# A minibinder against an Occultella NUDIX hydrolase

A proline near the start of the target's chain meets three parts of the starting binder at once: helix 1, helix 2 and the long loop between them. The target is a NUDIX hydrolase from Occultella, possibly a single domain of it, and the binder is a 69-residue minibinder. Nothing here is measured in a lab: structures and outcomes alike are computed predictions.

Target sequence: MDTRPASYVVAVRDGAVLLAHWNEGGRTGWTLPGGGMEDDESTEETAIREFREETGYDVALDGLLGVDTHYVAAADRLSVGAGPLRSVRIIYAGHIVGGELTHEIDGSTDECRWVPLEEVAGLDTVSLVGAAMAMVKAR

Starting binder: HSESRREQILEALESLIAYRERLRRRRRANGGSPPRRRRRRGAPPPFDQFEMSEDALDRAIRSLARALA

The two are predicted to dock like this:
């Protein structure tokens, strides 16, 4: 089974979490800033790079919250003819250290929003967000 | 709760190591040459489309192994 490691960041500020709106291939949903690893980068470097690309902010990591293994059925793949996918989702805590909020241009996400934690359950989120919020509660 | 986190990390490590073995087997079947990786220009690929290098996979494995320490 194809297996993909990816890094994500939970940044909480003033009782709100920064989410990115995924919009790709006719699919939408609120997710965490993050994505797949590139060559010559660590899982931490991936998290910081993707955060900057998707939100405009520079983030400093505060440690690993957890790791979640998620399965995407072949029928749900955006990649044509792809088999099932095992997504290894590596989730860090972090805080903003610079930059300013901007929306990604020509990417898989089209908006970033600070969402009050109590409002997250009312959003159309991908499963990653629920998994990450459970990790925050466990701390 | 550190037990649940540890179990999730171990599951992820097992999965990543198994996939690394699959990529190594594919390379052996391809005459020992690593698969050629292409750099994309313009719009990024879909989130679930990827070309995984053994280097990136090795780095992910090392990161999670250190998290168990």
């Amino acid at each position: 089974m194809d297996t993909r490691p990816a890094s994500y960041v939970v940044a909480v500020r003033d009782g709100a979490v920064l989410l990115a709106h995924w919009n790709e291939g006719g699919r939408t949903g609120w997710t965490l800033p993050g994505g797949g690893m590139e060559d010559d980068e660590s899982t931490e470097e991936t998290a910081i790079r993707e955060f900057r690309e998707e939100t405009g902010y520079d983030v400093a990591l505060d440690g690993l919250l957890g790791v979640d293994t998620h399965y995407v059925a072949a029928a749900d793949r955006l990649s044509v003819g792809a088999g099932p996918l095992r997504s290894v989702r590596i989730i860090y805590a972090g805080h903003i250290v610079g930059g300013e909020l901007t929306h990604e241009i020509d990417g898989s996400t089209d908006e970033c929003r600070w969402v009050p934690l109590e409002e997250v359950a009312g959003l159309d989120t991908v499963s990653l967000v629920g998994a990450a919020m459970a990790m925050v509660k466990a701390r | 709760h550190s037990e649940s986190r540890r179990e999730q990390i171990l599951e992820a490590l097992e999965s990543l190591i198994a996939y690394r073995e699959r990529l190594r087997r594919r390379r052996r079947a391809n005459g020992g040459s690593p698969p050629r990786r292409r750099r994309r220009r313009g719009a990024p690929p879909p989130f679930d489309q990827f070309e995984m290098s053994e280097d990136a996979l090795d780095r992910a494995i090392r990161s999670l192994a250190r998290a168990l320490a």

Each variant is built on the current lead, the best design so far, and compared with it.

## The loop and its flanking helices

Binder Ser53, in the loop, hydrogen-bonds to target Asp39. Is the S53T variant predicted to bind less well than the starting design?

Result: No, about as well. Thr53 keeps the hydrogen bond, so a hydroxyl from either residue seems to suit the carboxylate. The starting design remains the lead.

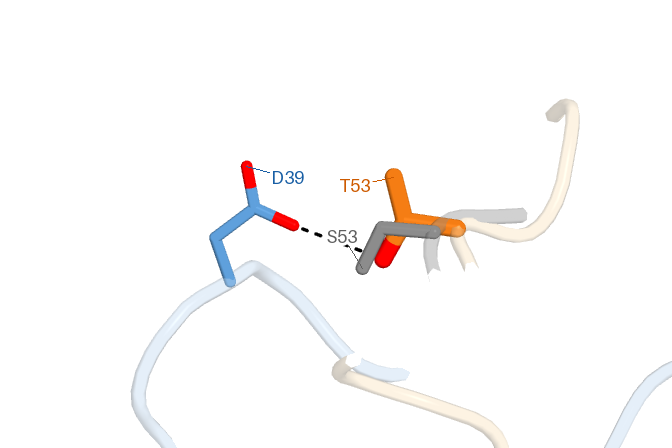
S53T beside target Asp39, with the old side chain in gray, the new one in orange and the target in blue. The close-ups each come from a single predicted structure, whose polar contacts are dashed; the discussion ignores those that don't recur across predictions.

Binder Ala12, in helix 1, rests against target Val88. What is the expected effect of A12F on binding?

Result: It is expected to diminish binding greatly, and the swap is dropped. The variant cannot be placed reliably on the target, so its contacts are unknown. The ring probably needs more room than exists between helix and strand.

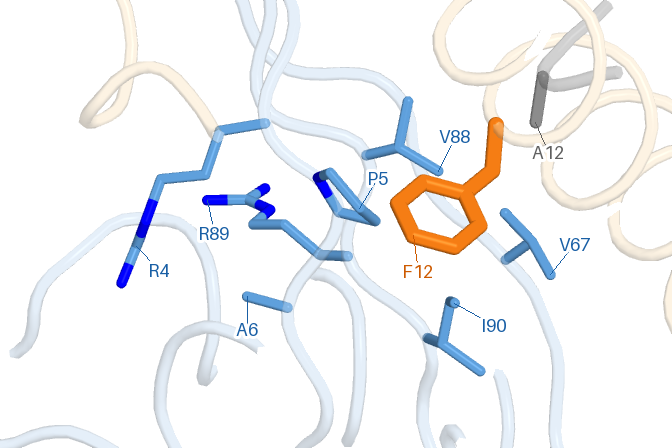
A12F laid onto the earlier design's pose, near target Pro5, Val67, Val88 and Ile90.

Binder Arg22, in helix 1, lies against target Met1 and hydrogen-bonds to its backbone. Is the R22Q variant predicted to bind more tightly than the current lead?

Result: No, predicted binding is essentially unchanged, and the lead stands. Gln22 keeps the hydrogen bond without the packing, which suggests that arginine's charge and length add little here.

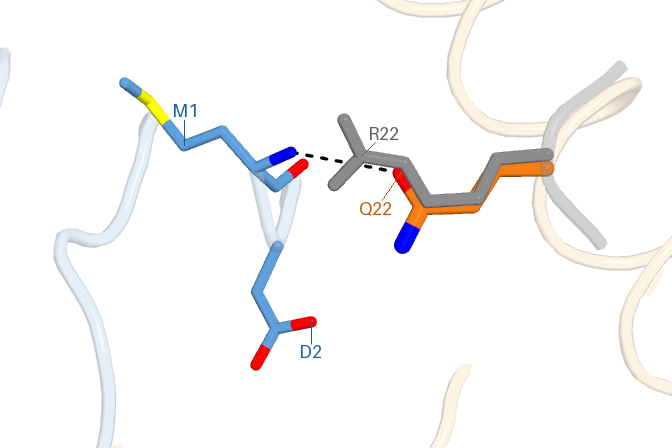
R22Q with target Met1 and Asp2.

Binder Arg59, in helix 2, sits against target Asp40 and Glu41. Is the R59K variant modelled to bind less well than the current lead?

Result: No, just about as well, so arginine stays. Lys59 touches the same pair and also target Ser42. Either long, positive side chain appears to suit this acidic loop.

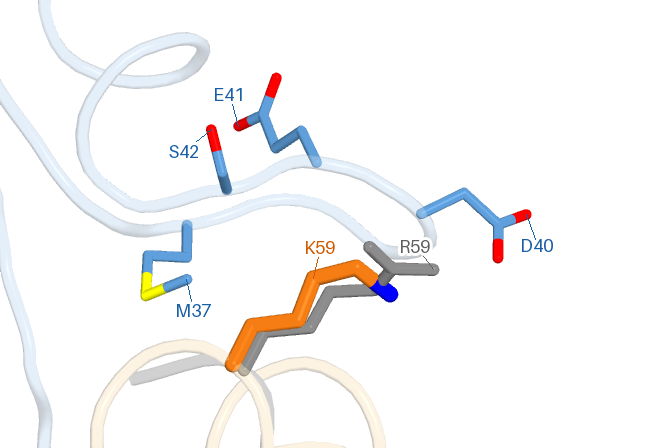
R59K with target Met37, Asp40, Glu41 and Ser42.

## Helix 1 against the target's strands

A12V adds two methyl groups where binder Ala12 meets target Val88. What effect on binding is expected?

Result: A large loss of binding is expected, and alanine stays. Val12 touches both target Val67 and Val88, while binder Arg5 shifts its packing from target Leu64 to Gly66. Touching more of the target does not guarantee a better fit. Since phenylalanine and valine both fare badly, space here is probably tight, and valine's branching also suits a helix poorly.

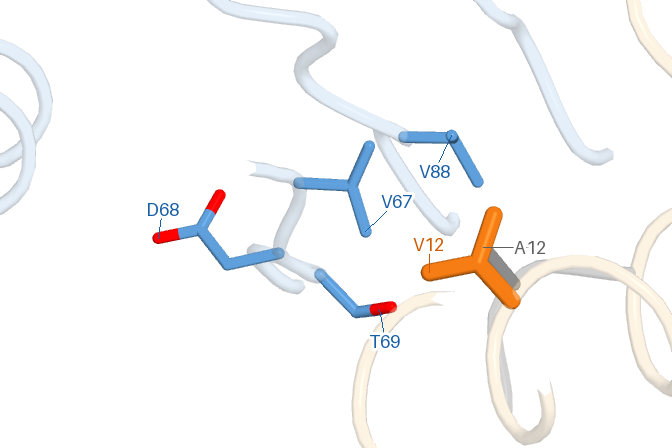
A12V with target Val67, Asp68, Thr69 and Val88.

Binder Gln8, in helix 1, only grazes target Val67. Is the Q8S variant predicted to bind more tightly than the current lead?

Result: Yes, it is predicted to bind more tightly and becomes the lead. Ser8 also just grazes Val67, but contacts change elsewhere. Binder Ala12 now meets Val67, binder Arg5 hydrogen-bonds to the backbone of target Leu65, and the backbone of binder Asp48 bonds to target Arg4. Binder Arg5 and Pro46 stop packing against target Leu64 and Leu78, respectively, and binder Arg22 loses its bond to target Met1. The shorter side chain may let the helix settle more favorably.

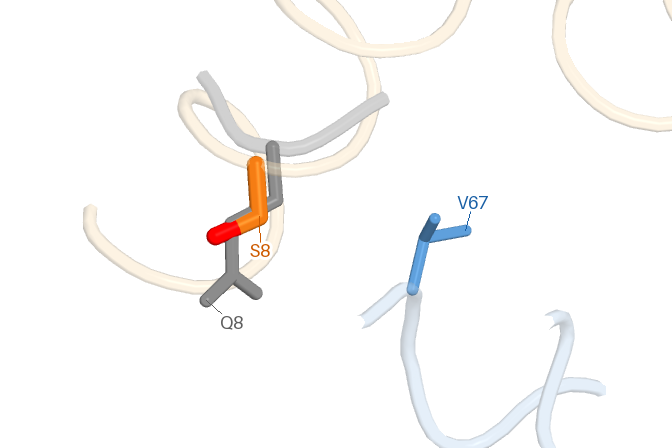
Q8S beside target Val67.

## The loop and the target's N-terminal region

In the lead, which now carries Ser8, loop residue Pro46 makes no lasting contact with the target. Is the P46Y variant predicted to bind less well?

Result: No, about as well, and the lead is unchanged. The binder shifts position, Tyr46 reaches target Ser108, and binder Ala60 gains contact with target Met37. These additions bring no evident benefit.

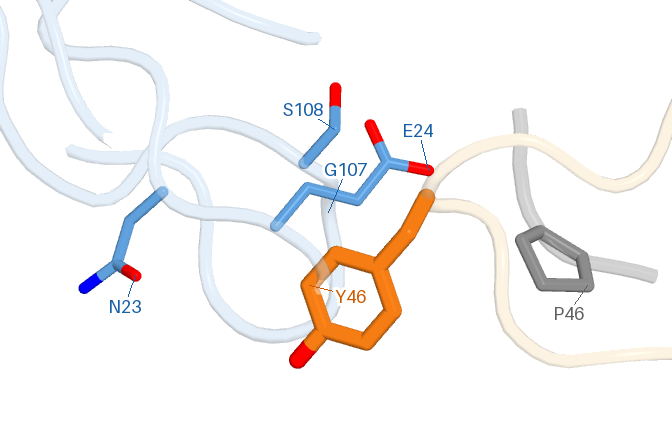
P46Y with the old binder laid onto the new pose, near target Asn23, Glu24, Gly107 and Ser108.

Binder Phe47, in the loop, lightly brushes target Arg4 and Glu24. What is the expected effect of F47D on binding?

Result: Essentially no effect is expected, so phenylalanine stays. The pose moves, the backbone of Asp47 hydrogen-bonds to target Arg4, and binder Arg59 reaches target Ser42. A backbone bond needs no particular side chain, which may explain why so drastic a swap is tolerated.

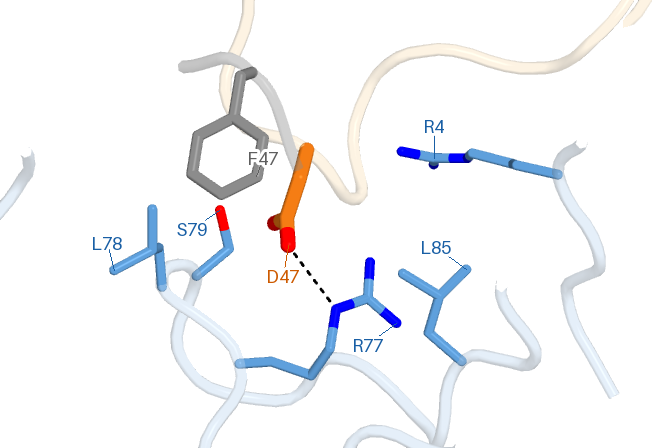
F47D with the old binder laid onto the new pose, near target Arg4, Arg77, Leu78, Ser79 and Leu85.

In the current lead, binder Arg22 has only a glancing contact with target Met1. Is R22Q predicted to tighten binding in this setting?

Result: No, computed binding is again about the same, and the swap is set aside. Gln22 also skims Met1, while binder Pro46 and Phe47 gain packing against target Leu78 and Arg4, respectively. Position 22 seems to accept either residue.

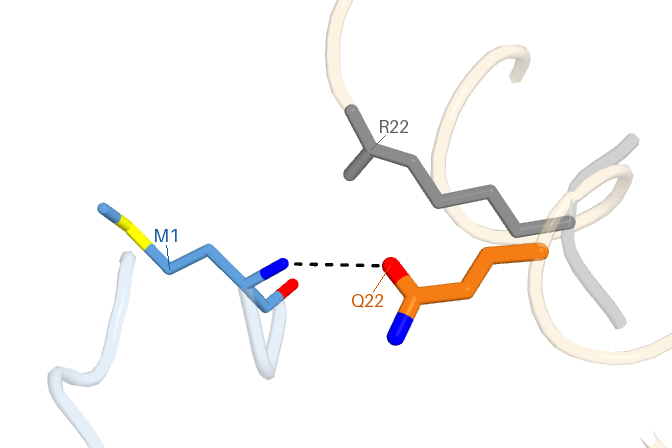
R22Q beside target Met1.

## The nonpolar surface around target Pro5 and Val67

The binder's own Leu64, in helix 2, nestles against target Val67 and Ile90. Is the L64K variant predicted to bind less well than the current lead?

Result: Yes, far less well, and leucine stays. No dependable bound arrangement emerges. The likely cause is that lysine brings a charge to a nonpolar patch, where shedding its surrounding water is costly.

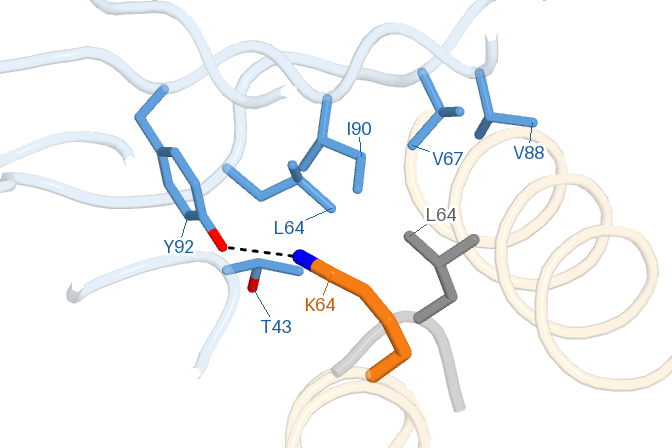
Binder swap L64K with target Thr43, Leu64, Val67, Val88, Ile90 and Tyr92.

Binder Met52, in the loop, lies across target Arg4 and Pro5. What is the expected effect of M52I on binding?

Result: It is expected to enhance binding, and Ile52 joins Ser8 in the lead. Ile52 packs against Pro5 alone. Binder Ser8 now sits against target Val67 and hydrogen-bonds to its backbone, and binder Arg5 trades its bond to target Leu65 for packing. Binder Ile9 and Ala12 lose contact with target Val67 and Val88, respectively. Isoleucine is less flexible than methionine and may steady the loop, though the gain could also come from the adjustment of helix 1.

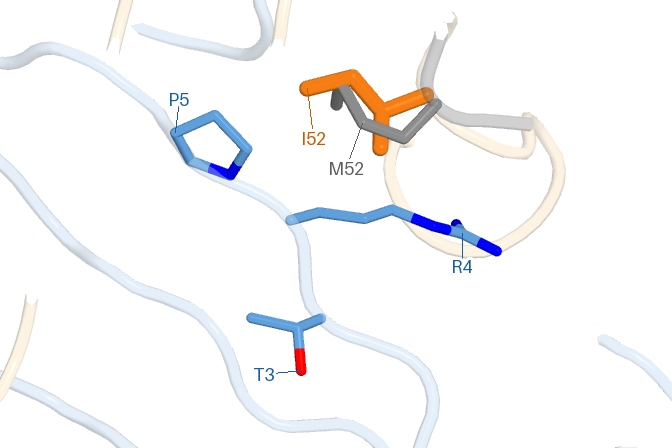
M52I with target Thr3, Arg4 and Pro5.

S8Q restores glutamine where binder Ser8 touches target Val67 and bonds to its backbone. Is this variant predicted to bind more tightly than the current lead?

Result: No, predicted binding is weaker, so serine stays. Gln8 loses the bond and only brushes target Val67 and Asp68. Among other changes, binder Ala12 moves from target Val67 back to Val88, and binder Ser63 loses a hydrogen bond to target Glu44. Serine is thus favored with either methionine or isoleucine at binder position 52, plausibly because it fits closer to the strand.

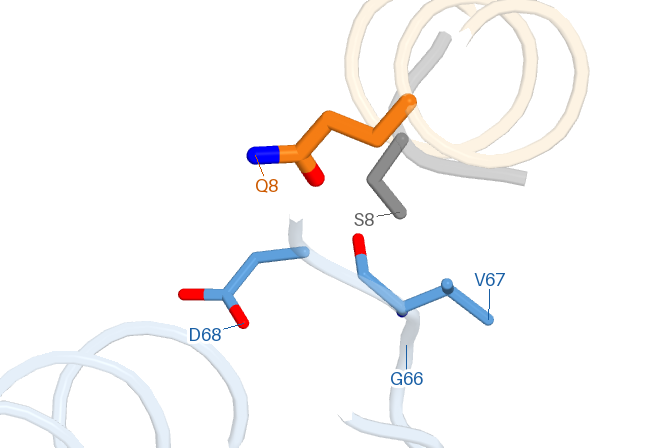
S8Q with target Gly66, Val67 and Asp68.

## The middle of the loop and helix 2

Binder Ala43, in the loop, scarcely reaches target Asp106. Is the A43N variant modelled to bind less well than the current lead?

Result: No, about as well, and the lead stands. Asn43 finds no stable partner, suggesting that this position contributes little. Binder Ala56 loses contact with target Met37, and binder Asp55 moves away from the like charge of target Asp40.

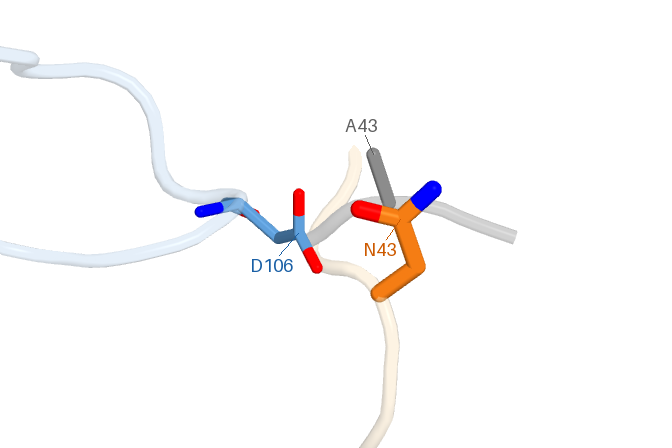
A43N beside target Asp106.

Binder Ala56, in helix 2, touches target Met37. What effect is A56I expected to have on binding?

Result: No appreciable effect is expected, so alanine stays. Ile56 spreads across target Pro5, Met37, Glu38 and Asp39. Binder Asp55 gains a hydrogen bond to the backbone of target Asp40 but also approaches Asp39, so repulsion may offset the added contact.

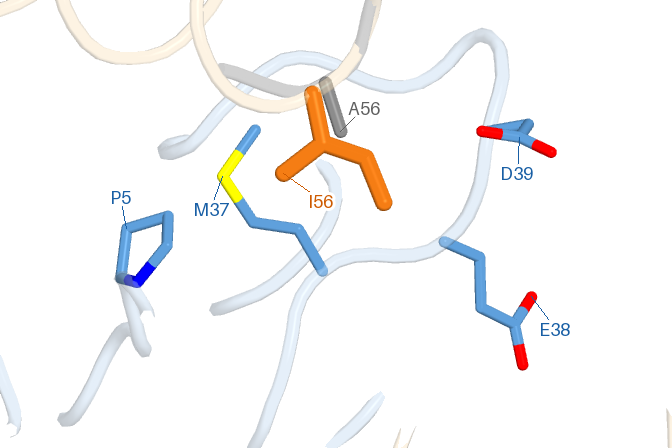
A56I with target Pro5, Met37, Glu38 and Asp39.

Binder Pro44, in the loop, makes faint contact with target Glu24. Is the P44L variant predicted to bind more tightly than the current lead?

Result: No, predicted binding is essentially unchanged, and proline stays. Leu44 forms no persistent contact, so its nonpolar side chain probably has nothing to grip.

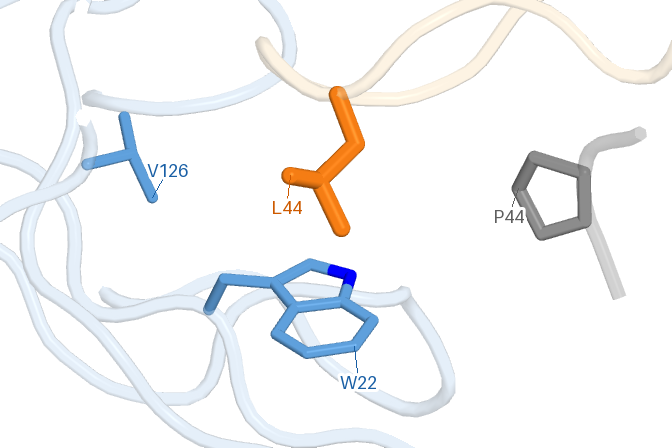
P44L with the old binder laid onto the new pose, shown with target Trp22 and Val126.

Binder Ala67, in helix 2, rests on target Leu64. Is the A67Y variant predicted to bind less well than the current lead?

Result: Yes, less well, and the swap is dropped. Tyr67 keeps that contact and adds a hydrogen bond to target Glu44. However, binder Ser8 loses both its bond and its packing with target Val67, while binder Ile9 and Ala12 regain their earlier contacts. The bulky ring may nudge helix 1 out of its preferred seat.

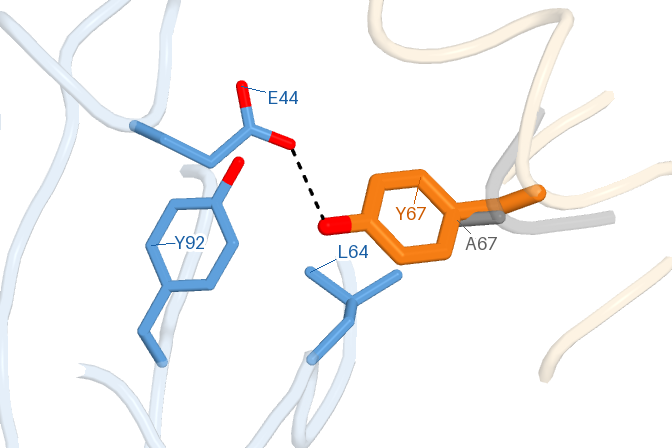
A67Y with target Glu44, Leu64 and Tyr92.

## The whole interface

The best design carries Q8S and M52I and is predicted to bind far better than the starting one.

Final binder: HSESRRESILEALESLIAYRERLRRRRRANGGSPPRRRRRRGAPPPFDQFEISEDALDRAIRSLARALA

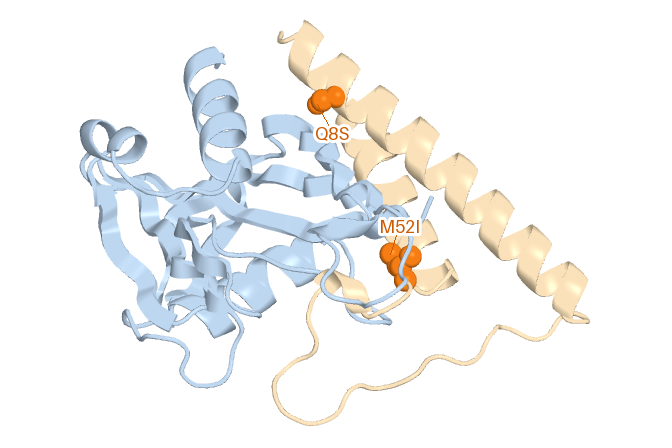
The final complex, with the target in pale blue, the binder in pale orange and the side chains changed by Q8S and M52I as orange spheres.

The predictions favor a close fit to the target's nonpolar strand surface. Binder Leu64 covers target Val67 and Ile90, while binder Ile52, preferred over methionine, joins Leu16 and Ala60 around target Pro5. Small side chains are favored at three binder positions: serine at 8, where it can bond to the target's backbone, and alanine at 12 and 67.

Polar contacts complete the modelled interface. Binder Asp48 forms a salt bridge with target Arg77, binder Arg37 forms one with target Asp39, and binder Tyr19 and Ser63 add hydrogen bonds, though no swap tests these residues. Serine and threonine serve equally at binder position 53, as do arginine and lysine at 59. The swaps tried at 22, 43, 44, 46, 47 and 56 make little difference.

The predictions argue against larger side chains at binder position 12, glutamine at 8, a charged residue such as lysine at 64, and a bulky ring such as tyrosine at 67.